# Side-chain swaps in a nanobody against the molybdopterin synthase sulfur carrier subunit

Target, the molybdopterin synthase sulfur carrier subunit: MITLLLFAELAERLNTKEMQIDASGKSLKEVKEMVKEQHEGIAHVIDQSMIAVNEEYAEGTEVLKDGDVIAFIPPVSGG

Starting nanobody, numbered sequentially: DVQLVESGGGLVQPGGSLRLSCAASESIAGSFLDAWYRQGPGEQRELVAVILIKGGTRYADSVKGRFTISRDNAKNMVYLLMSNLRPEDTAVYYCNRDNGRPWGQGTQVTVSS

Co-folded model of the target and the binder:
């Protein structure tokens, strides 16, 4: 099980700050696509998001393990 | 929930600098990140800067190169150093930890000639 933390617009639009995902062994890119498919209305926000794994910024090729914490950190539209 | 209190706002001329402070009621143990948000008149609250607990920082494109987020763990403080301020930076600024709720009252920054 992976914990996904949601920030800014993502947390507001989904009305939650975290969710559990059964995605151990999947890459970060695969998890990103899974979440986009489940929440099509915010897929573009997810695509613009910075991603952190276990409190460090990460790239899409990282493979996730049980107990990993990932975060999607979108910029809100520019000011 | 962690209580956060923003301070340091004020009226400043274009090109000026301010340092915002965020006093947290609890240590950062168990936290993932701290962030500064802002909300201008009639606008949605927007993310300005993020500092991950391990020190990595990121900024909104509109403030890159002008704002610096930092943290002093000994004082349990988070800061936003704002330089080269512009009128469009006028907003109420909020700090937040792990997108916790409720939001604080914020601190007003007004950039006007």

All structures and binding outcomes here were computed, and none was measured.

## 1. I53R

Swapping I53R in the nanobody's CDR2 was predicted to strengthen binding. The starting design had no reliable placement on the target, whereas this variant set R53 against target E55 in a salt bridge. Isoleucine cannot pair with a carboxylate, so the new positive charge plausibly helped anchor the loop. This became the working design.

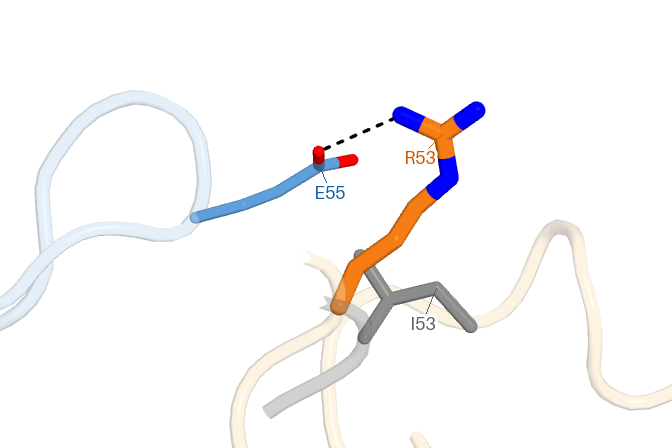
I53R beside target E55, with the old side chain in gray, the new one in orange and the target in blue. Dashes in these pictures mark polar contacts in a single prediction; the description keeps to bonds found in a majority of the models.

## 2. L33I, R58S, G100L

With L33I, R58S and G100L, one in each CDR, the variant came out far behind in the prediction. Binder L33 had rested on target F7 and I73, R58 had lain against target M50 and Y57, and G100 had grazed target L6. No dependable binding position emerged, perhaps because two hydrophobic patches were disturbed at once.

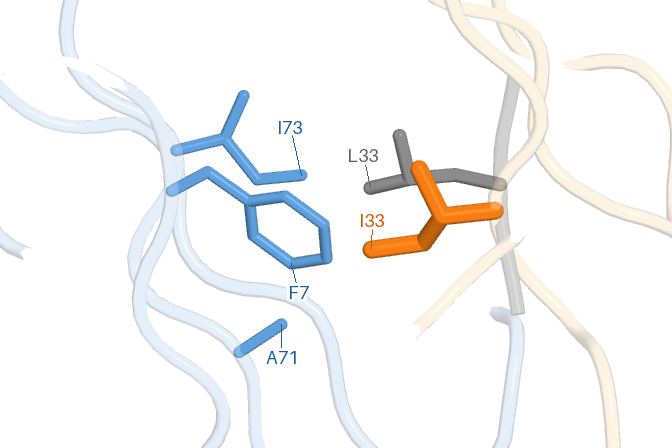
L33I near target F7, A71 and I73.

## 3. L33G, R58Q

Pairing L33G with R58Q greatly weakened predicted binding. Glycine removed the side chain that had covered target F7 and I73, while glutamine shortened the one beside target M50 and Y57. Lost nonpolar contact was a reasonable suspect, but the modelled complex was too uncertain to confirm it.

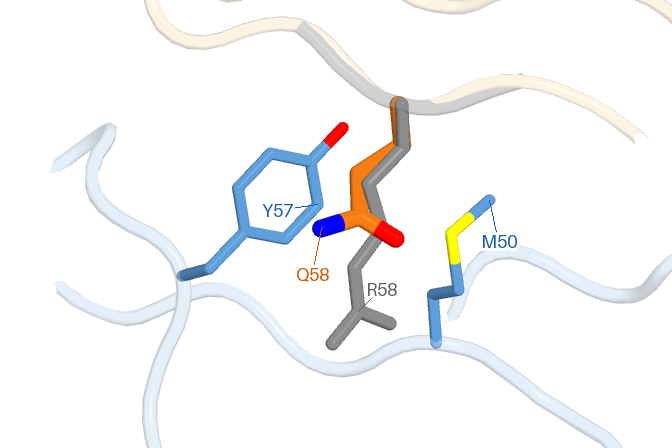
R58Q beside target M50 and Y57, with the variant laid onto the earlier design's pose.

## 4. V50M, K54N, R58G

The CDR2 swaps V50M, K54N and R58G left the variant far behind in the prediction. Binder V50 had only brushed target M50, Y57 and I73, but K54 had leaned on target E55 and E56 and hydrogen-bonded to the backbone of target N54. Asparagine gave up reach and positive charge beside those acids, and glycine stripped position 58 of its side chain. Without a trustworthy structure, the effects could not be separated.

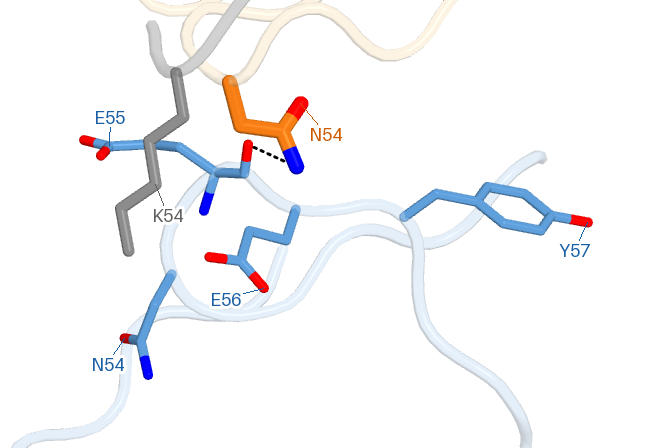
Binder K54N near target N54, E55, E56 and Y57.

## 5. F32N, K54R, R58Y, G100Q

Together, F32N, K54R, R58Y and G100Q were predicted to weaken binding sharply. In CDR1, F32 had nestled among target L5, A52, E55, V69 and A71. A small polar amide was probably a poor match for that mostly hydrophobic site, although the variant could not be placed reliably and the other swaps may have contributed.

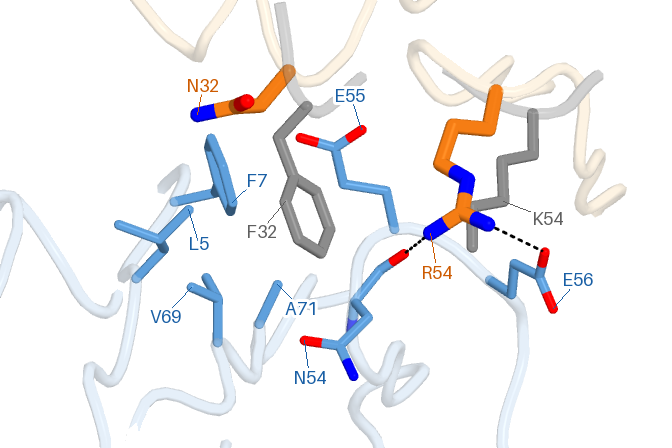
F32N and K54R among target L5, F7, N54, E55, E56, V69 and A71.

## 6. L52Q, K54N, R58I

The prediction put the variant with L52Q, K54N and R58I far behind. Binder L52 had spanned target A52, E55, E56 and Y57. Making it polar while removing two positive charges may have loosened CDR2 from this acidic loop, though no convincing complex formed to show it. The working design still carried only I53R.

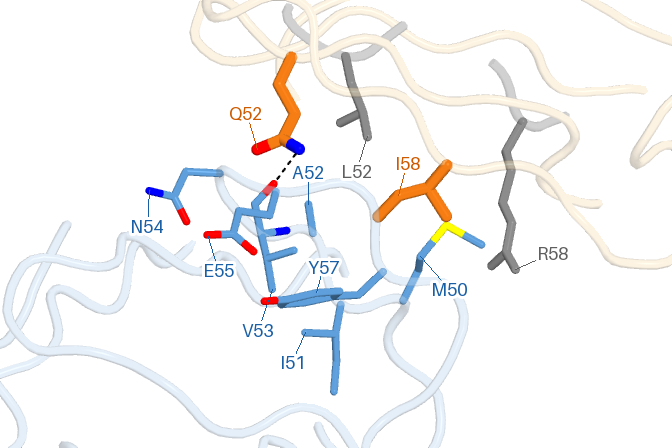
L52Q and R58I along target M50 through E55, and Y57.

## 7. F32Y, T57I

Combining F32Y and T57I brought the variant out ahead in the prediction. Binder Y32 kept phenylalanine's packing and added hydrogen bonds to the target backbone at N54, E55 and V69. Binder position 57 only skimmed target Y57 before and after. The tyrosine hydroxyl was the likelier contributor, though it was not tested alone. Both swaps joined the working design.

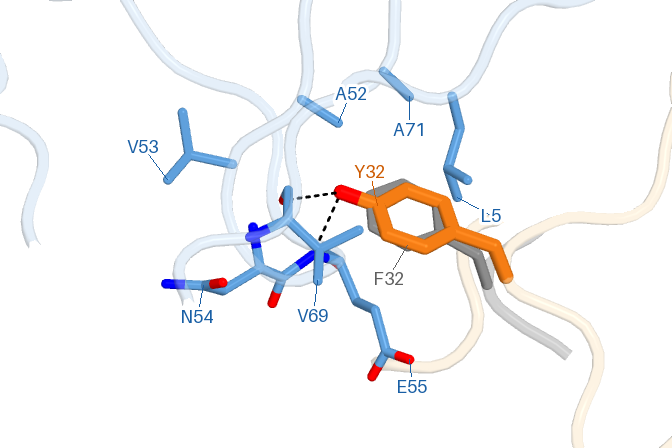
F32Y among target L5, A52, N54, E55, V69 and A71.

## 8. L33F, V50P, R58A, N99G

The set L33F, V50P, R58A and N99G was predicted to strengthen binding, and all were kept. Binder F33 offered an aromatic face to target F7 and I73, P50 settled against target M50, and A58 still reached target M50 and Y57. Position 99 left target K17 and lightly met target A8 and S77.

Elsewhere, binder Y32 and D98 gained contact with target F7, and framework L47 with target M50. Y32 lost its hold on target N54 and V69. The benefit may have come from a collective refitting over the hydrophobic strands. Although variants 2 through 6 had all replaced R58, arginine proved dispensable in this combination.

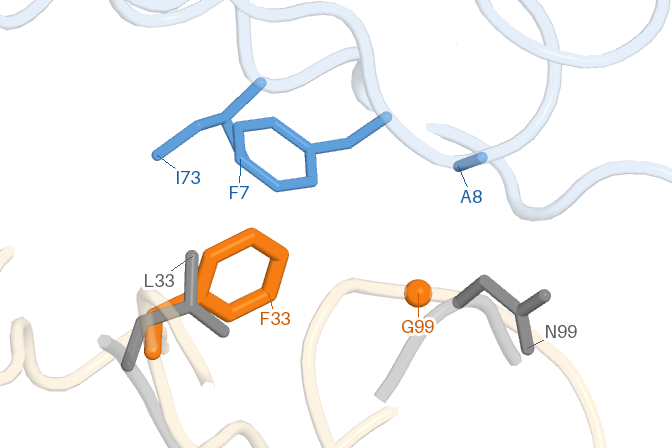
N99G and L33F near target F7, A8 and I73, with the old binder laid onto the new pose.

## 9. D34M, G56A, R101S

With D34M, G56A and R101S, the variant came out about level in the prediction and was not adopted. Binder A56 pressed on target E56 and Y57, where glycine had merely grazed Y57. Positions 34 and 101 made no lasting contact in either form. Binder P50 gained a backbone hydrogen bond to target Y57 and R53 gained packing on target E55, but Y32 lost its bond to the E55 backbone. These changes may have cancelled out.

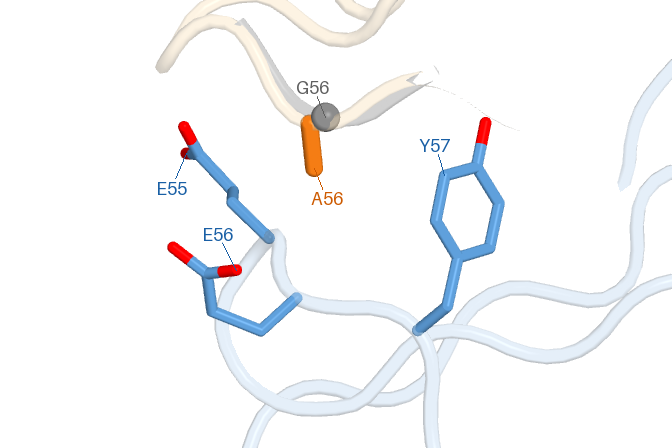
G56A beside target E55, E56 and Y57.

## 10. Y32F, R53N, Y59F

Predicted binding weakened with Y32F, R53N and Y59F. Binder F32 retained the ring's packing but lost the hydrogen bond to target E55's backbone, and N53 touched E55 without a salt bridge. Position 59 stayed at the fringe of target M50. Giving up both polar links to the same glutamate was the likely cost.

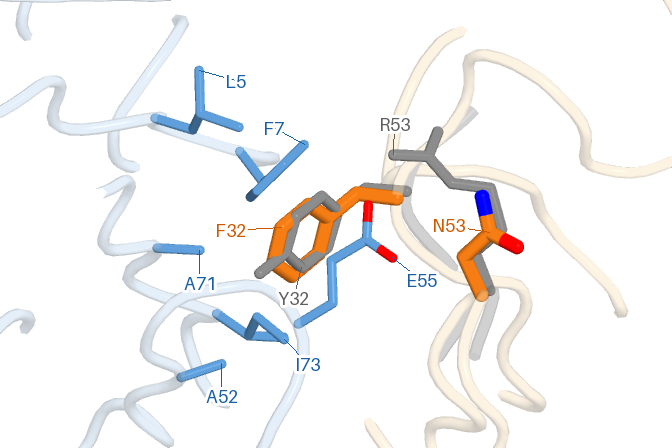
Y32F and R53N near target L5, F7, A52, E55, A71 and I73.

## 11. P50V, I57T, G99L

The variant bearing P50V, I57T and G99L fell far behind in the prediction. Binder position 50 moved from target M50 to I73, L52 lost target Y57, and position 57 remained peripheral. L99 gained contacts with target A8, P74 and V76, but these apparently could not offset the disturbance in CDR2, and its bulk may even have contributed to it.

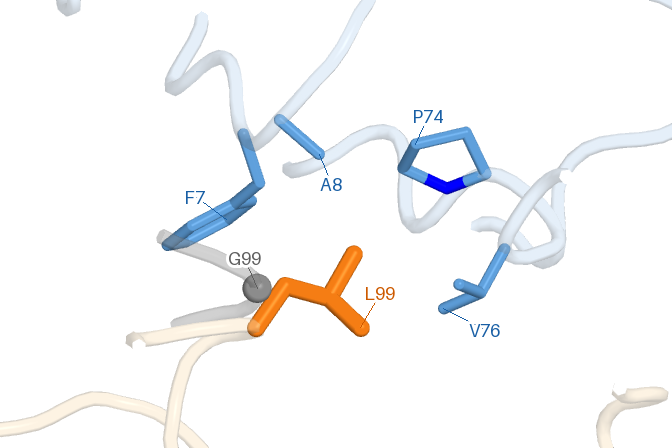
G99L near target F7, A8, P74 and V76.

## 12. G56A, G100D, R101S

Introducing G56A, G100D and R101S put the variant ahead in the prediction, making it the working design. Binder D100 formed a salt bridge with target K17, where glycine had made no steady contact. As in variant 9, A56 met target E56 and Y57, the P50 backbone bonded to target Y57, and S101 stayed clear. That comparison pointed to the new charge pair, though not cleanly, since variant 9 also carried D34M.

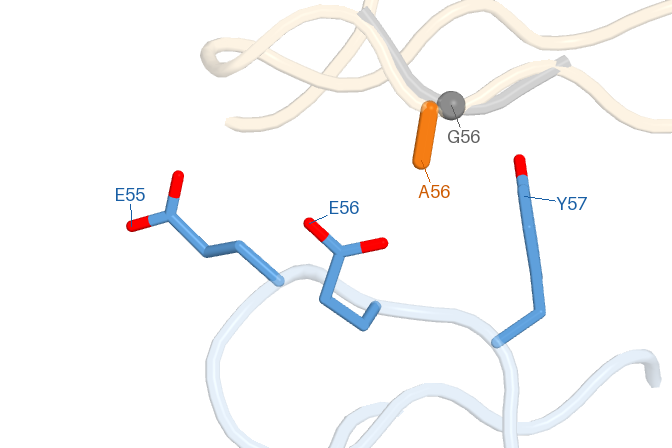
G56A next to target E55, E56 and Y57.

## 13. Y32D

On its own, Y32D was predicted to weaken binding severely. Tyrosine had contacted target L5, F7, E55 and A71 and bonded to the E55 backbone. Aspartate kept only the F7 packing and put a negative charge near E55, while framework Q44 lost target V76. This single swap showed how much position 32 mattered, probably through both packing and charge.

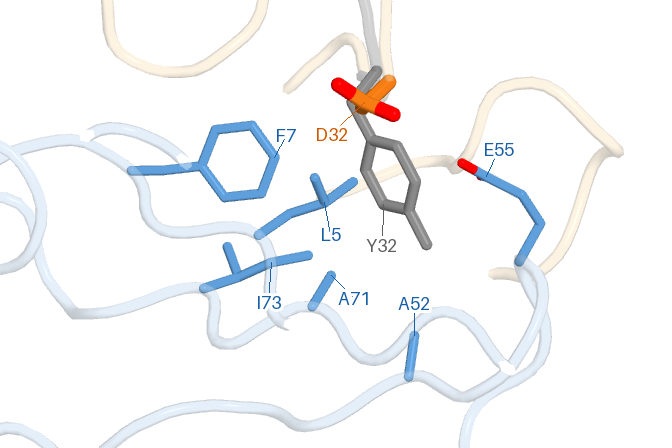
Y32D among target L5, F7, A52, E55, A71 and I73.

## 14. K54N, I57N, A58V

The K54N, I57N and A58V variant came out far behind in the prediction. Local contacts did little to explain this: binder N54 stayed on target E55 and even bonded to its backbone, N57 still grazed target Y57, and V58 kept alanine's partners. However, binder Y32, Q44 and G99 lost links to target E55, V76 and S77, respectively, suggesting that the nanobody had shifted.

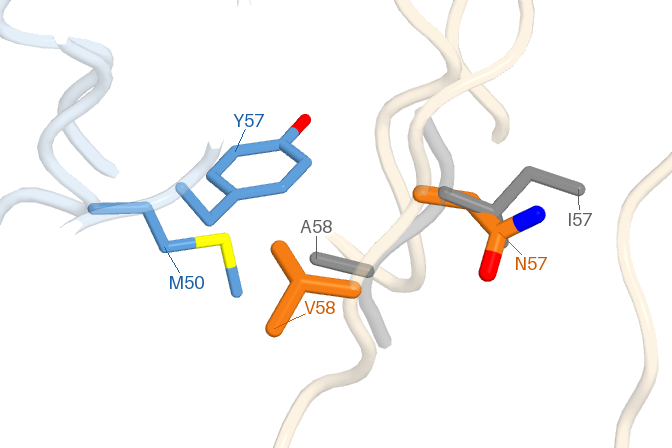
A58V and I57N beside target M50 and Y57.

## 15. G30D, P50V, K54G, D100E

Making G30D, P50V, K54G and D100E weakened predicted binding. Binder position 30 stayed off the target, and E100 preserved the salt bridge to target K17. V50 still met target M50 but lacked the backbone bond to target Y57, while G54 scarcely reached target E55. These losses, along with those of the Q44 and G99 links to target V76 and S77, may have added up.

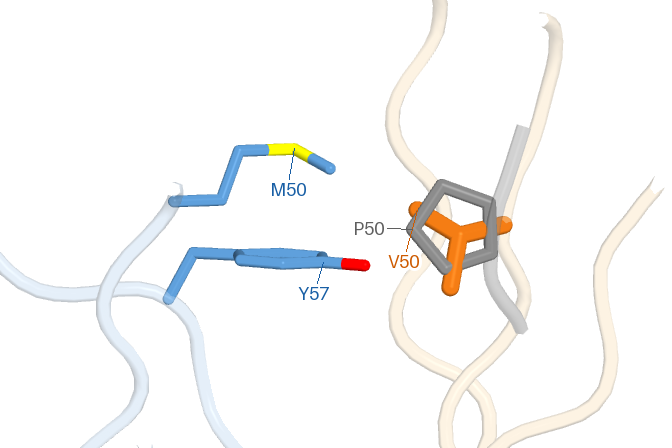
P50V beside target M50 and Y57.

## 16. L52I, G99Y

With L52I and G99Y, the variant came out behind in the prediction. Binder I52 kept leucine's contacts with target E55 and Y57. Y99 spread over target A8, P74, V76 and S77, trading glycine's backbone bond with S77 for a bond to the P74 backbone. Framework Y37 and Q44 lost target S77 and V76, so the large ring may have displaced the target's tail.

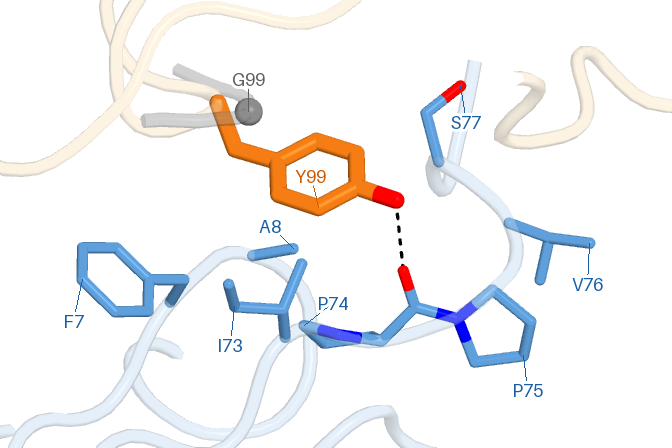
G99Y near target F7, A8 and I73 through S77.

## What this target wants from a binder

The best design was variant 12, far ahead of the start in the prediction and with a confidently modelled interface. It carried F32Y, L33F, V50P, I53R, G56A, T57I, R58A, N99G, G100D and R101S.

Its sequence: DVQLVESGGGLVQPGGSLRLSCAASESIAGSYFDAWYRQGPGEQRELVAPILRKGAIAYADSVKGRFTISRDNAKNMVYLLMSNLRPEDTAVYYCNRDGDSPWGQGTQVTVSS

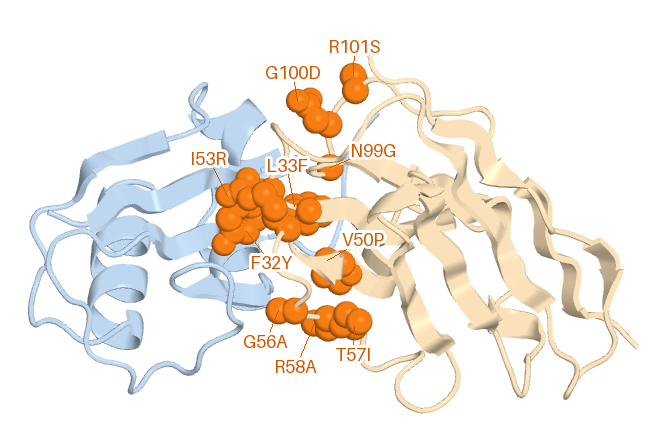
The final complex, with the target in pale blue, the binder in pale orange and side chains that differ from the start as orange spheres.

The predictions favored aromatic CDR1 residues over the target's hydrophobic strands: F33 on target F7 and I73, and Y32 on target L5, F7 and A71, with a hydrogen bond to the E55 backbone. In CDR2, they favored compact P50, A56 and A58 around target M50, E56 and Y57, with nonpolar L52 alongside. The preferred charges complemented the target's, with binder R53 and K54 at target E55 and an acidic residue at binder position 100 facing target K17.

At the target's tail, P75 to S77, the predictions favored glycine at binder position 99, alongside contacts from framework Y37, Q44, R45, L47 and W103.

The clearest thing to avoid was aspartate at binder position 32. Variants that enlarged G99, returned P50 to valine or replaced K54 also fell behind in the prediction, although those swaps always came with others. Extra local contacts did not rescue variants 11, 14 or 16, each of which lost established ones elsewhere.